Point mutations in a minibinder against a bacterial YqcC-like domain-containing protein

Target, the YqcC-like domain-containing protein (possibly one domain of it): MSIEKQILYKLQLIEATMKTVGTWKDYPPKPEAFESSEPFCINTMSADEWLQWVLIPRMRALIEKKASLPTAFSIAPYFEEVYKEEIERLLPLLEHLRALDSLFTQDA

Starting minibinder, 65 residues: SEFERLLRRLREAFEANGERFMAKLRRRVREEGLSEEKLERFRGAYEAFAASVIEFWKHIWKAEQ

This is the structural model for those sequences.
């Protein structure tokens, strides 16, 4: 399976897990969260919102366009710290994030 | 260029937010008696996250040109 297909599969697992554990929301963040003054809206989105509204759709778009991908990626440790007080409930999500990270470091 | 201006703004946003976040974390560590190890772990994780997101954004920008 290509690296792109492996990434798409992990994104699918992340989305499904977020829906199961209840972090997936029906409404987007405020429109200001998406404004151009901060391209990725990092300061205006919660960790859950960033996964749902930035990571998943934008990574899918990169792969759909056959664009180049990052050769290093390490977001799981940040989410482990953010989710620490809910670690038992969110462990499946964190495991998927760790797996996603590892897919990018294989080219190093 | 527009890319370089947007990249600079993104880096500045991460730096400003990271400094404010870490300042708040330092206060909680002091007030709650938490270890400096926990603060250092948070700093490391945030820095890796920021670097990853910046690289991810660069690839998105390039793909959308």
């Amino acid at each position: 399976m290509s690296i792109e297909k492996q990434i798409l599969y992990k994104l699918q697992l992340i989305e499904a897990t977020m829906k199961t554990v209840g972090t997936w929301k029906d409404y987007p963040p405020k429109p200001e969260a998406f404004e151009s003054s901060e391209p990725f809206c990092i300061n205006t989105m919660s960790a859950d919102e960033w996964l749902q509204w930035v990571l998943i759709p934008r990574m899918r778009a990169l792969i759909e366009k056959k664009a180049s991908l990052p050769t290093a990626f390490s977001i799981a440790p940040y989410f482990e710290e953010v989710y620490k007080e809910e670690i038992e409930r969110l462990l499946p999500l964190l495991e998927h994030l760790r797996a996603l990270d590892s897919l990018f470091t294989q080219d190093a | 260029s527009e890319f370089e201006r947007l990249l600079r703004r993104l880096r500045e946003a991460f730096e400003a937010n990271g400094e404010r976040f870490m300042a708040k974390l330092r206060r909680r560590v002091r007030e709650e008696g938490l270890s400096e190890e926990k603060l250092e772990r948070f700093r490391g994780a945030y820095e890796a996250f920021a670097a990853s997101v910046i690289e991810f954004w660069k690839h998105i920008w390039k793909a959308e040109q």

The site is a largely hydrophobic surface of helices and loops, including target F40, I42, W50, L62, F73 and Y78, with polar residues such as E38, N43, R58, S68 and E81 around it. The binder lays its second helix across this surface through F49, S52, V53, F56, W57, H59 and I60, while its first helix meets the target loop from S37 to N43. All structures and binding changes here come from computation, and none is measured in the lab. Each mutant is made from the parent, meaning the best binder so far.

1. What happens with H59W, which enlarges a ring on the second helix? Result: The mutant is predicted to bind much more weakly. Binder H59 sits among target L62, S68, L69 and P70, hydrogen bonding to the side chain and backbone of S68. The mutant cannot be placed reliably on the target, so it is only an inference that tryptophan is too bulky here.

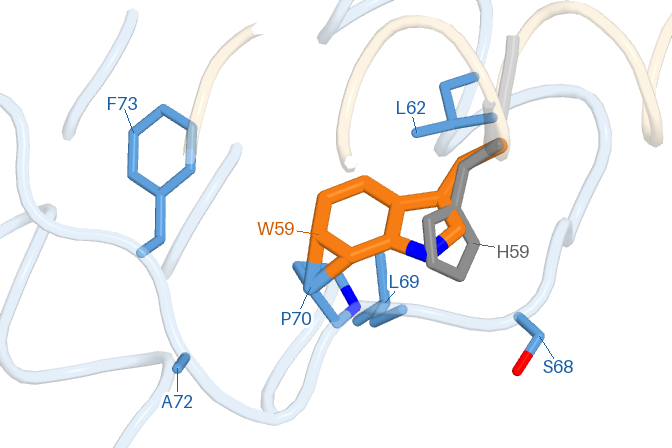
H59W, with the old side chain in gray, the new one in orange and target residues, including L62, S68, L69 and P70, in blue. Here and below, any dashes link polar atoms that lie close in one sampled model; the discussion ignores those that don't recur across predictions.

2. How do F14T, F49I and A63Q fare together? Result: The combination is computed to be strongly unfavorable. In the parent, F14 touches target I42, F49 nestles among target I42, W50, I75, Y78 and F79, and A63 grazes target L62, K65 and A67. No dependable complex emerges for the mutant. Losing two aromatic rings plausibly costs hydrophobic contact, but no one mutation can be blamed.

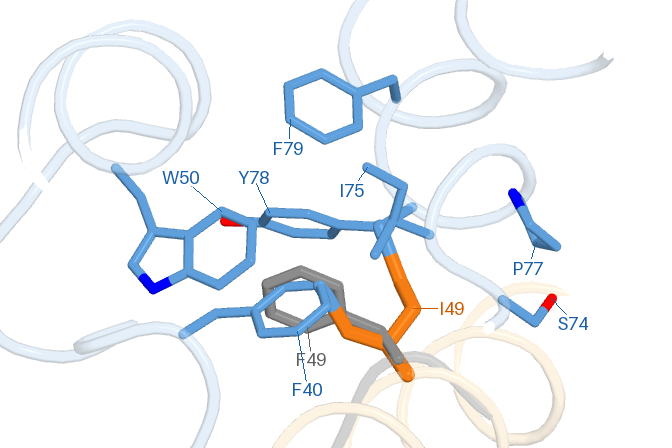
F49I beside target W50, I75, Y78 and F79.

3. What if the second helix takes F56L, W57Y and H59A? Result: These mutations are expected to reduce affinity. Binder F56 reaches target F40, L55, R58, M59, L62 and F73, whereas leucine reaches only P70. Binder Y57 keeps target F40 but loses P39, and binder A59 keeps target L62 and P70 without the bonds to S68. All three side chains shrink, which probably leaves the surface less well filled.

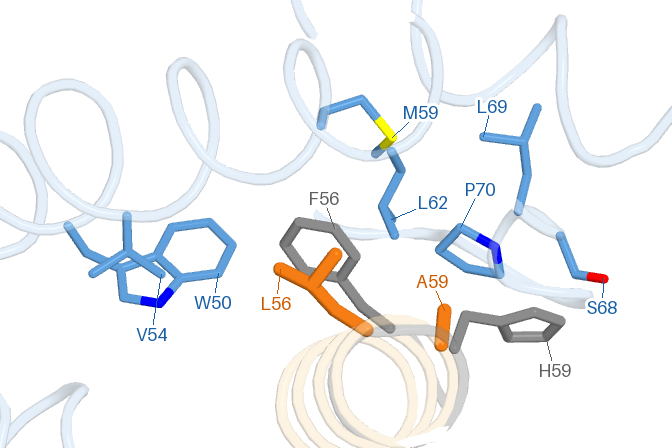
F56L and H59A near target M59, L62, S68 and P70.

4. What does a negative charge on the first helix, A13D, do? Result: It is predicted to be neutral, and the parent stays. Aspartate retains alanine's contact with target E38 and adds target I42, but brings like charges together, and binder R9 leaves target S37. The gains and losses may cancel.

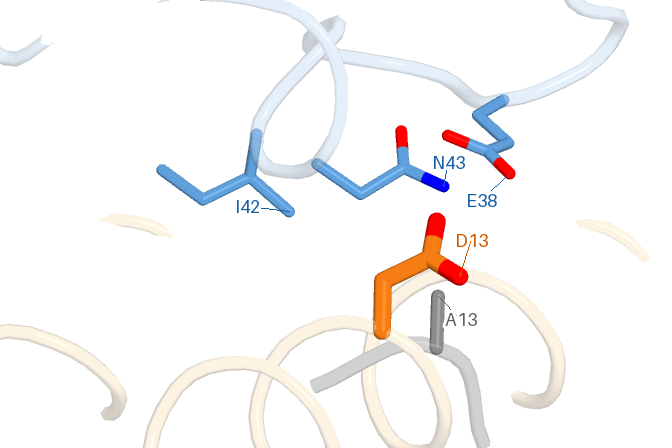
A13D with target E38, I42 and N43.

5. How does the neighboring position respond to F14P? Result: The mutation is predicted to be highly deleterious. Position 14 loses target I42, binder A13 loses target E38, and binder F56 and I60 both leave target F40. Binder R20 and F21 newly reach target E38 and Y78, respectively. Proline lacks the backbone NH that a helix uses, so it may distort the first helix and shift the whole binder.

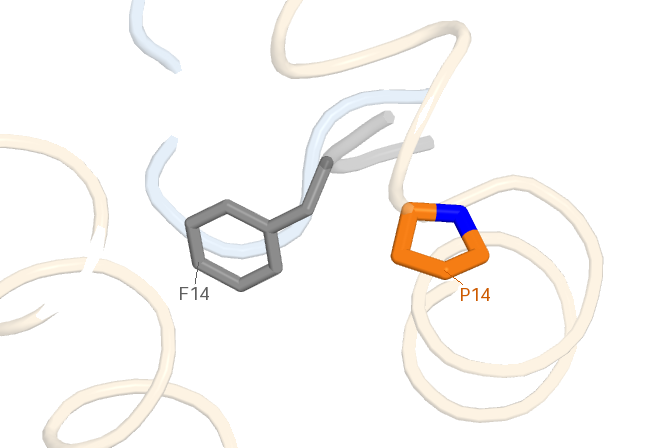
F14P, with the old binder superimposed on the new pose.

6. What follows from N17E, a turn further along? Result: Predicted affinity is about unchanged, and the mutation is not kept. Asparagine and glutamate both merely brush target N43, so there seems to be little at stake in this swap.

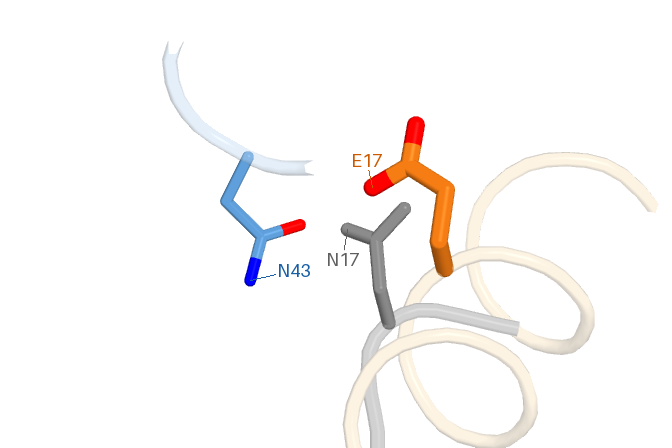
N17E next to target N43.

7. What about an amide in place of a ring, H59Q? Result: This is computed to be neutral, and histidine stays. Glutamine holds the contacts with target L62, S68, L69 and P70 and still hydrogen bonds to the S68 side chain, though not its backbone. A polar group of similar reach apparently suffices.

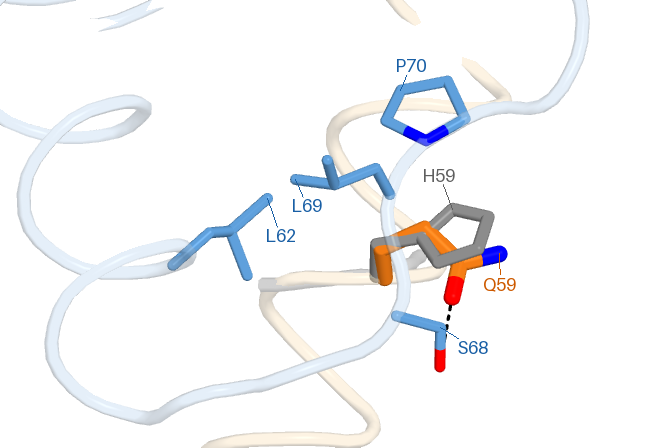
H59Q among target L62, S68, L69 and P70.

8. What do the larger side chains of L10F, F56Y and I60W bring? Result: They are expected to reduce affinity sharply. In the parent, L10 rests on target P39, while F56 and I60 share target F40, R58 and L62. The mutant has no trustworthy bound arrangement. Crowding or burial of the tyrosine hydroxyl could be responsible, but the three effects cannot be separated.

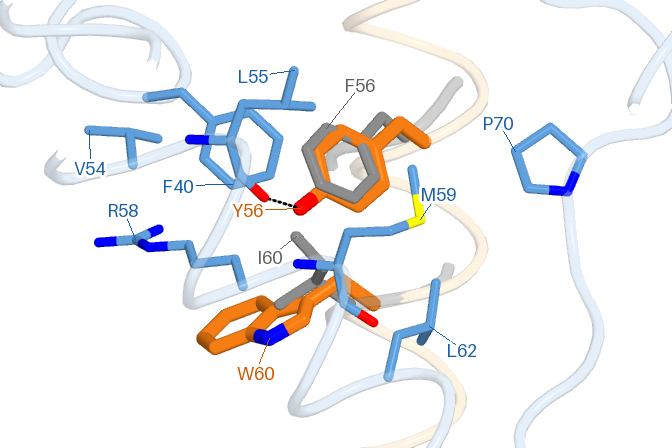
F56Y and I60W near target F40, L55, R58, M59 and L62.

9. How does a mutant with N17H, F49I and S52Y compare? Result: It is predicted to bind far more weakly, and its position on the target is uncertain. Binder N17 is peripheral, but F49 fills a hydrophobic pocket, and S52 lies against target F73 while hydrogen bonding to the backbone of target S74. Either mutation on the second helix could spoil this close fit.

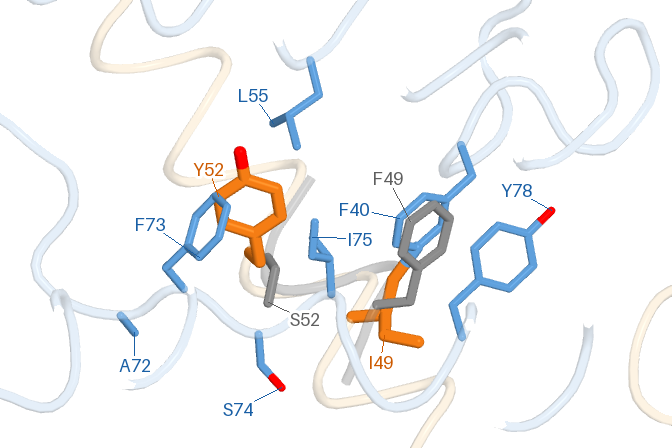
F49I and S52Y beside target F73, S74, I75 and Y78.

10. What does S52L do alone? Result: It is computed to be very unfavorable, with no reliable complex to inspect. Leucine cannot make serine's side-chain hydrogen bond to the target S74 backbone, and it needs more room beside target F73. The position probably calls for something small and polar.

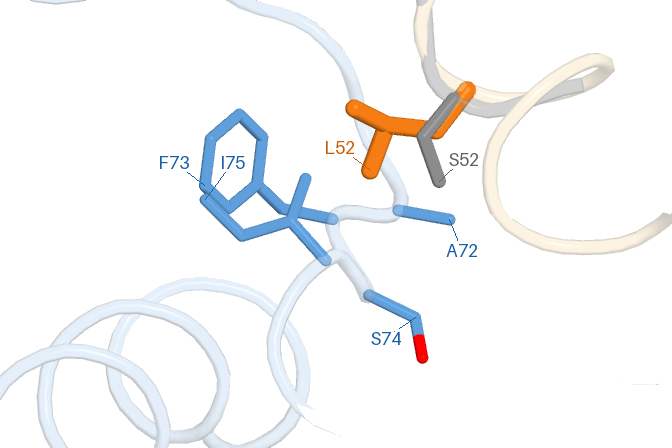
S52L with target A72, F73, S74 and I75.

11. What happens when the first helix takes A16E? Result: The mutant is predicted to bind more tightly and becomes the parent. Alanine makes no lasting contact, whereas the longer glutamate hydrogen bonds to target N43, whose amide can donate to a carboxylate. Binder R9 also gains target E38. These additions seem to outweigh binder K38 coming near the like charge of target K84.

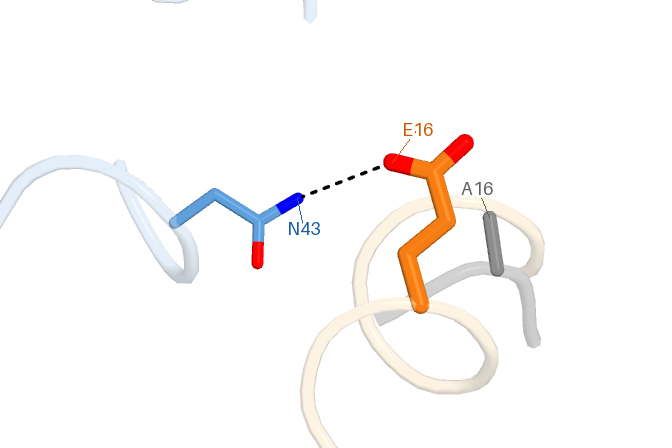
A16E next to target N43.

12. How does H59M fare in this parent? Result: It is predicted to be deleterious. Methionine still touches target L62, S68, L69 and P70 but makes neither hydrogen bond to S68. The first helix also loses contacts, including the bond from binder E16 to target N43. Set beside the glutamine mutant, this suggests that position 59 needs hydrogen bonding as well as fit.

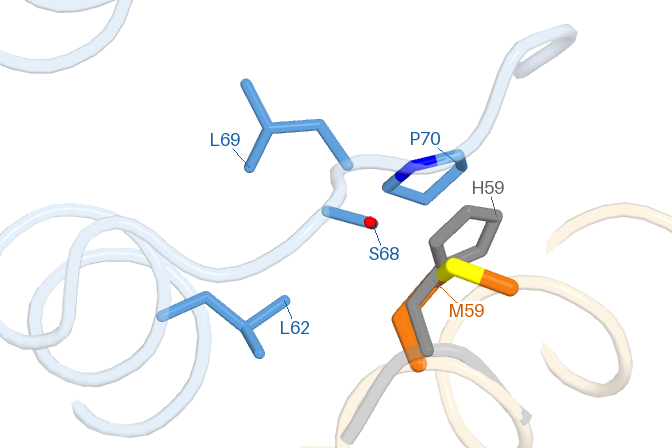
H59M among target L62, S68, L69 and P70.

13. What does a positive charge on the second helix, A45K, do? Result: It is expected to leave affinity much the same and is not carried forward. Lysine keeps alanine's contact with target P77 and adds a salt bridge to target E81, while binder L6 loses target P39. Surface salt bridges often yield little because water competes for both charges, which may apply here.

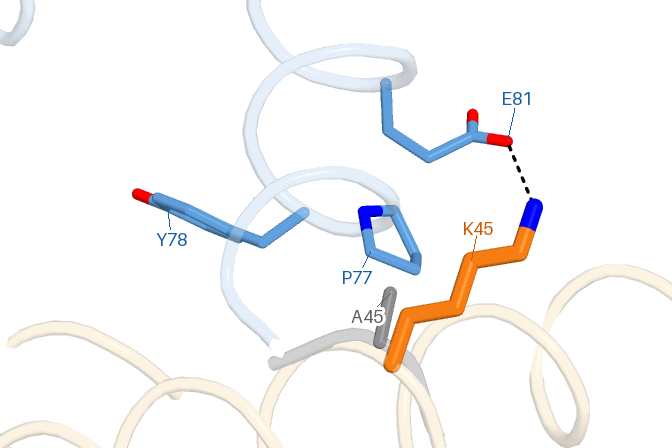
A45K near target P77, Y78 and E81.

14. And E64Y, near the end of that helix? Result: The mutation is predicted to be neutral, so the parent stands. A salt bridge with target R58 gives way to tyrosine lying against target K65, and binder I60 loses target F40. That salt bridge appears replaceable.

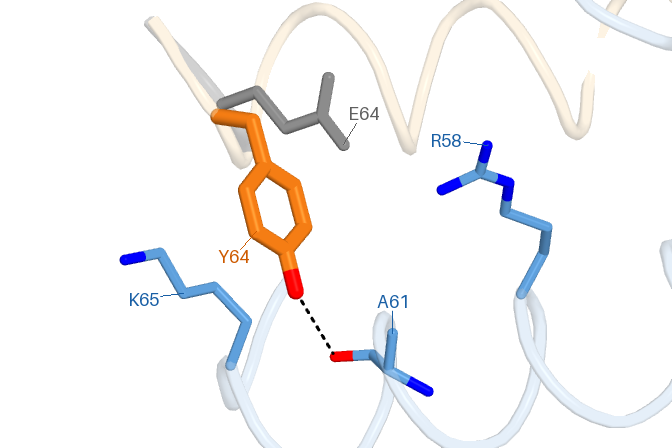
E64Y with target R58, A61 and K65.

15. What comes of F49V on its own? Result: The mutant is predicted to bind much more weakly. In the parent, F49 contacts target W50, I75, Y78 and F79, and its backbone hydrogen bonds to that of target S74. No credible complex is found with valine, which is probably too short for this aromatic pocket and is also a poorer helix former. This casts suspicion on F49I in mutants 2 and 9 without proving its role.

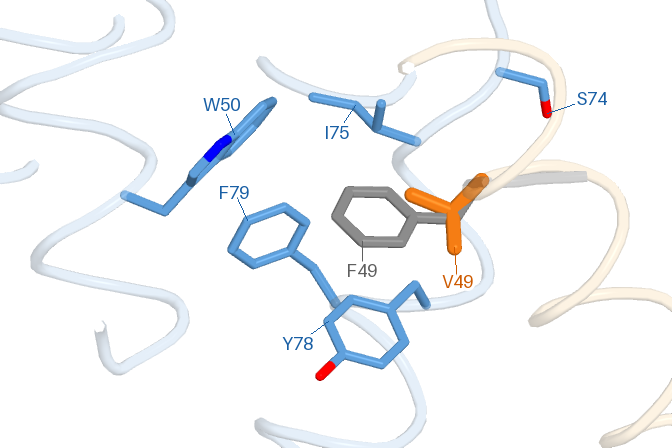
F49V beside target W50, S74, I75, Y78 and F79.

16. What if F14L trades a ring for an aliphatic side chain? Result: The mutation is expected to enhance affinity and is carried forward. Leucine keeps the contact with target I42. Binder N17 gains a hydrogen bond to target Y78, binder F21 reaches target E81, and binder K38 is no longer near target K84, although binder F42 loses target Y78. The smaller hydrophobe may let the first helix settle more closely.

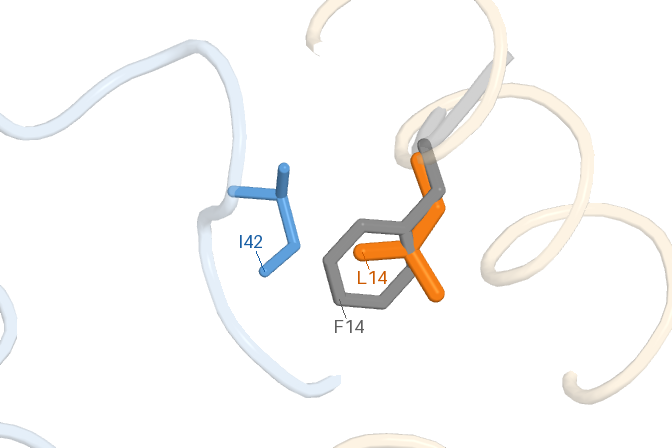
F14L next to target I42.

17. How do L25M, S35P and R41Y act together? Result: The set is computed to be favorable and joins the parent. Binder M25, like the leucine before it, only skims target E81, and loop position 35 has no stable contact either way. Binder R41 has no persistent partner in this parent, while tyrosine lightly touches target P77 and E81. Binder R28 gains a hydrogen bond to the target E81 backbone. These contacts explain little, and no single mutation can take the credit.

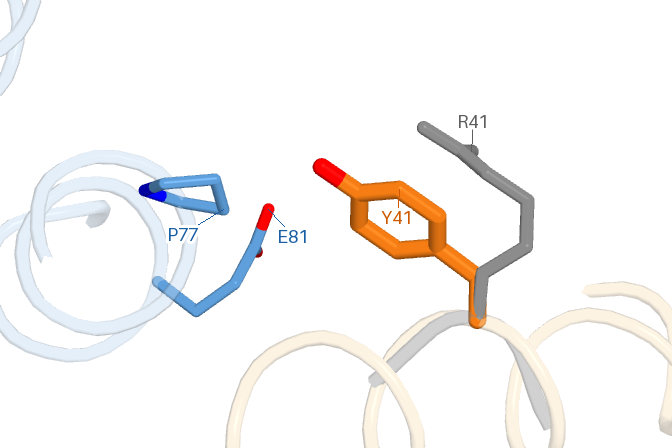
R41Y near target P77 and E81.

18. What do L10V, R20D and F21P do on the first helix? Result: They are predicted to be severely deleterious. Position 10 moves from target E38 to I42, and position 20 loses its hydrogen bond to target N43. Where binder F21 covers target Y78, E81 and V82, proline scarcely reaches Y78. Binder R9 and N17 rearrange their contacts too. A distorted helix and the lost ring are plausible causes, though neither is isolated.

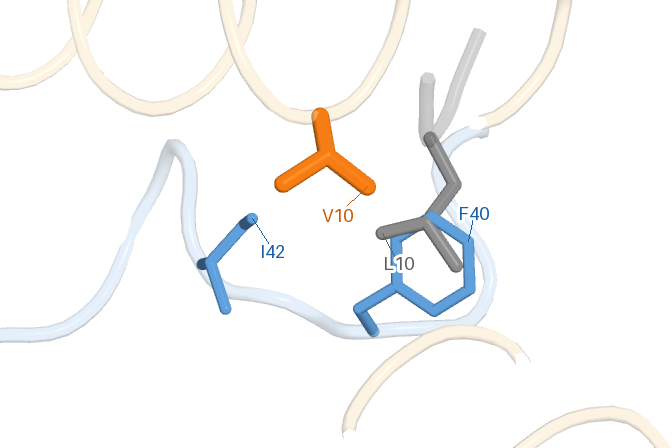
L10V near target F40 and I42, with the old binder superimposed on the new pose.

The best design of the series is mutant 17, which carries F14L, A16E, L25M, S35P and R41Y and is predicted to bind far more tightly than the start.

Its sequence: SEFERLLRRLREALEENGERFMAKMRRRVREEGLPEEKLEYFRGAYEAFAASVIEFWKHIWKAEQ

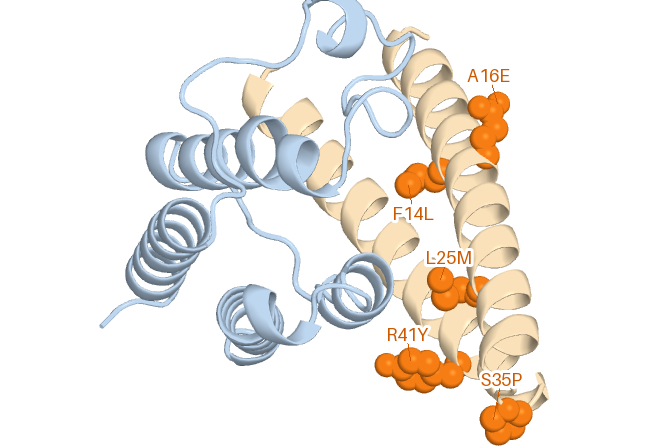
The whole final complex, with the target in pale blue, the binder in pale orange and the side chains that differ from the start as orange spheres.

For this target, the predictions favor a hydrophobic second helix, with phenylalanine at 49 in the pocket of target W50, I75, Y78 and F79. Binder V53, F56, W57 and I60 cover the patch around target F40, though none is varied alone. Two polar positions accompany them: a small serine at 52 for the target S74 backbone, and histidine or glutamine at 59 for target S68.

On the first helix, the predictions favor leucine at 14 against target I42 and glutamate at 16 for target N43, with binder F21 lying over target Y78, E81 and V82. Binder M25, P35 and Y41 are supported only as a group, and the charge changes tried at 13, 17, 45 and 64 make little difference. The things to avoid are proline within the first helix, a small branched residue at 49, bulk at 52, tryptophan or methionine at 59, and resizing several side chains around position 56 at once.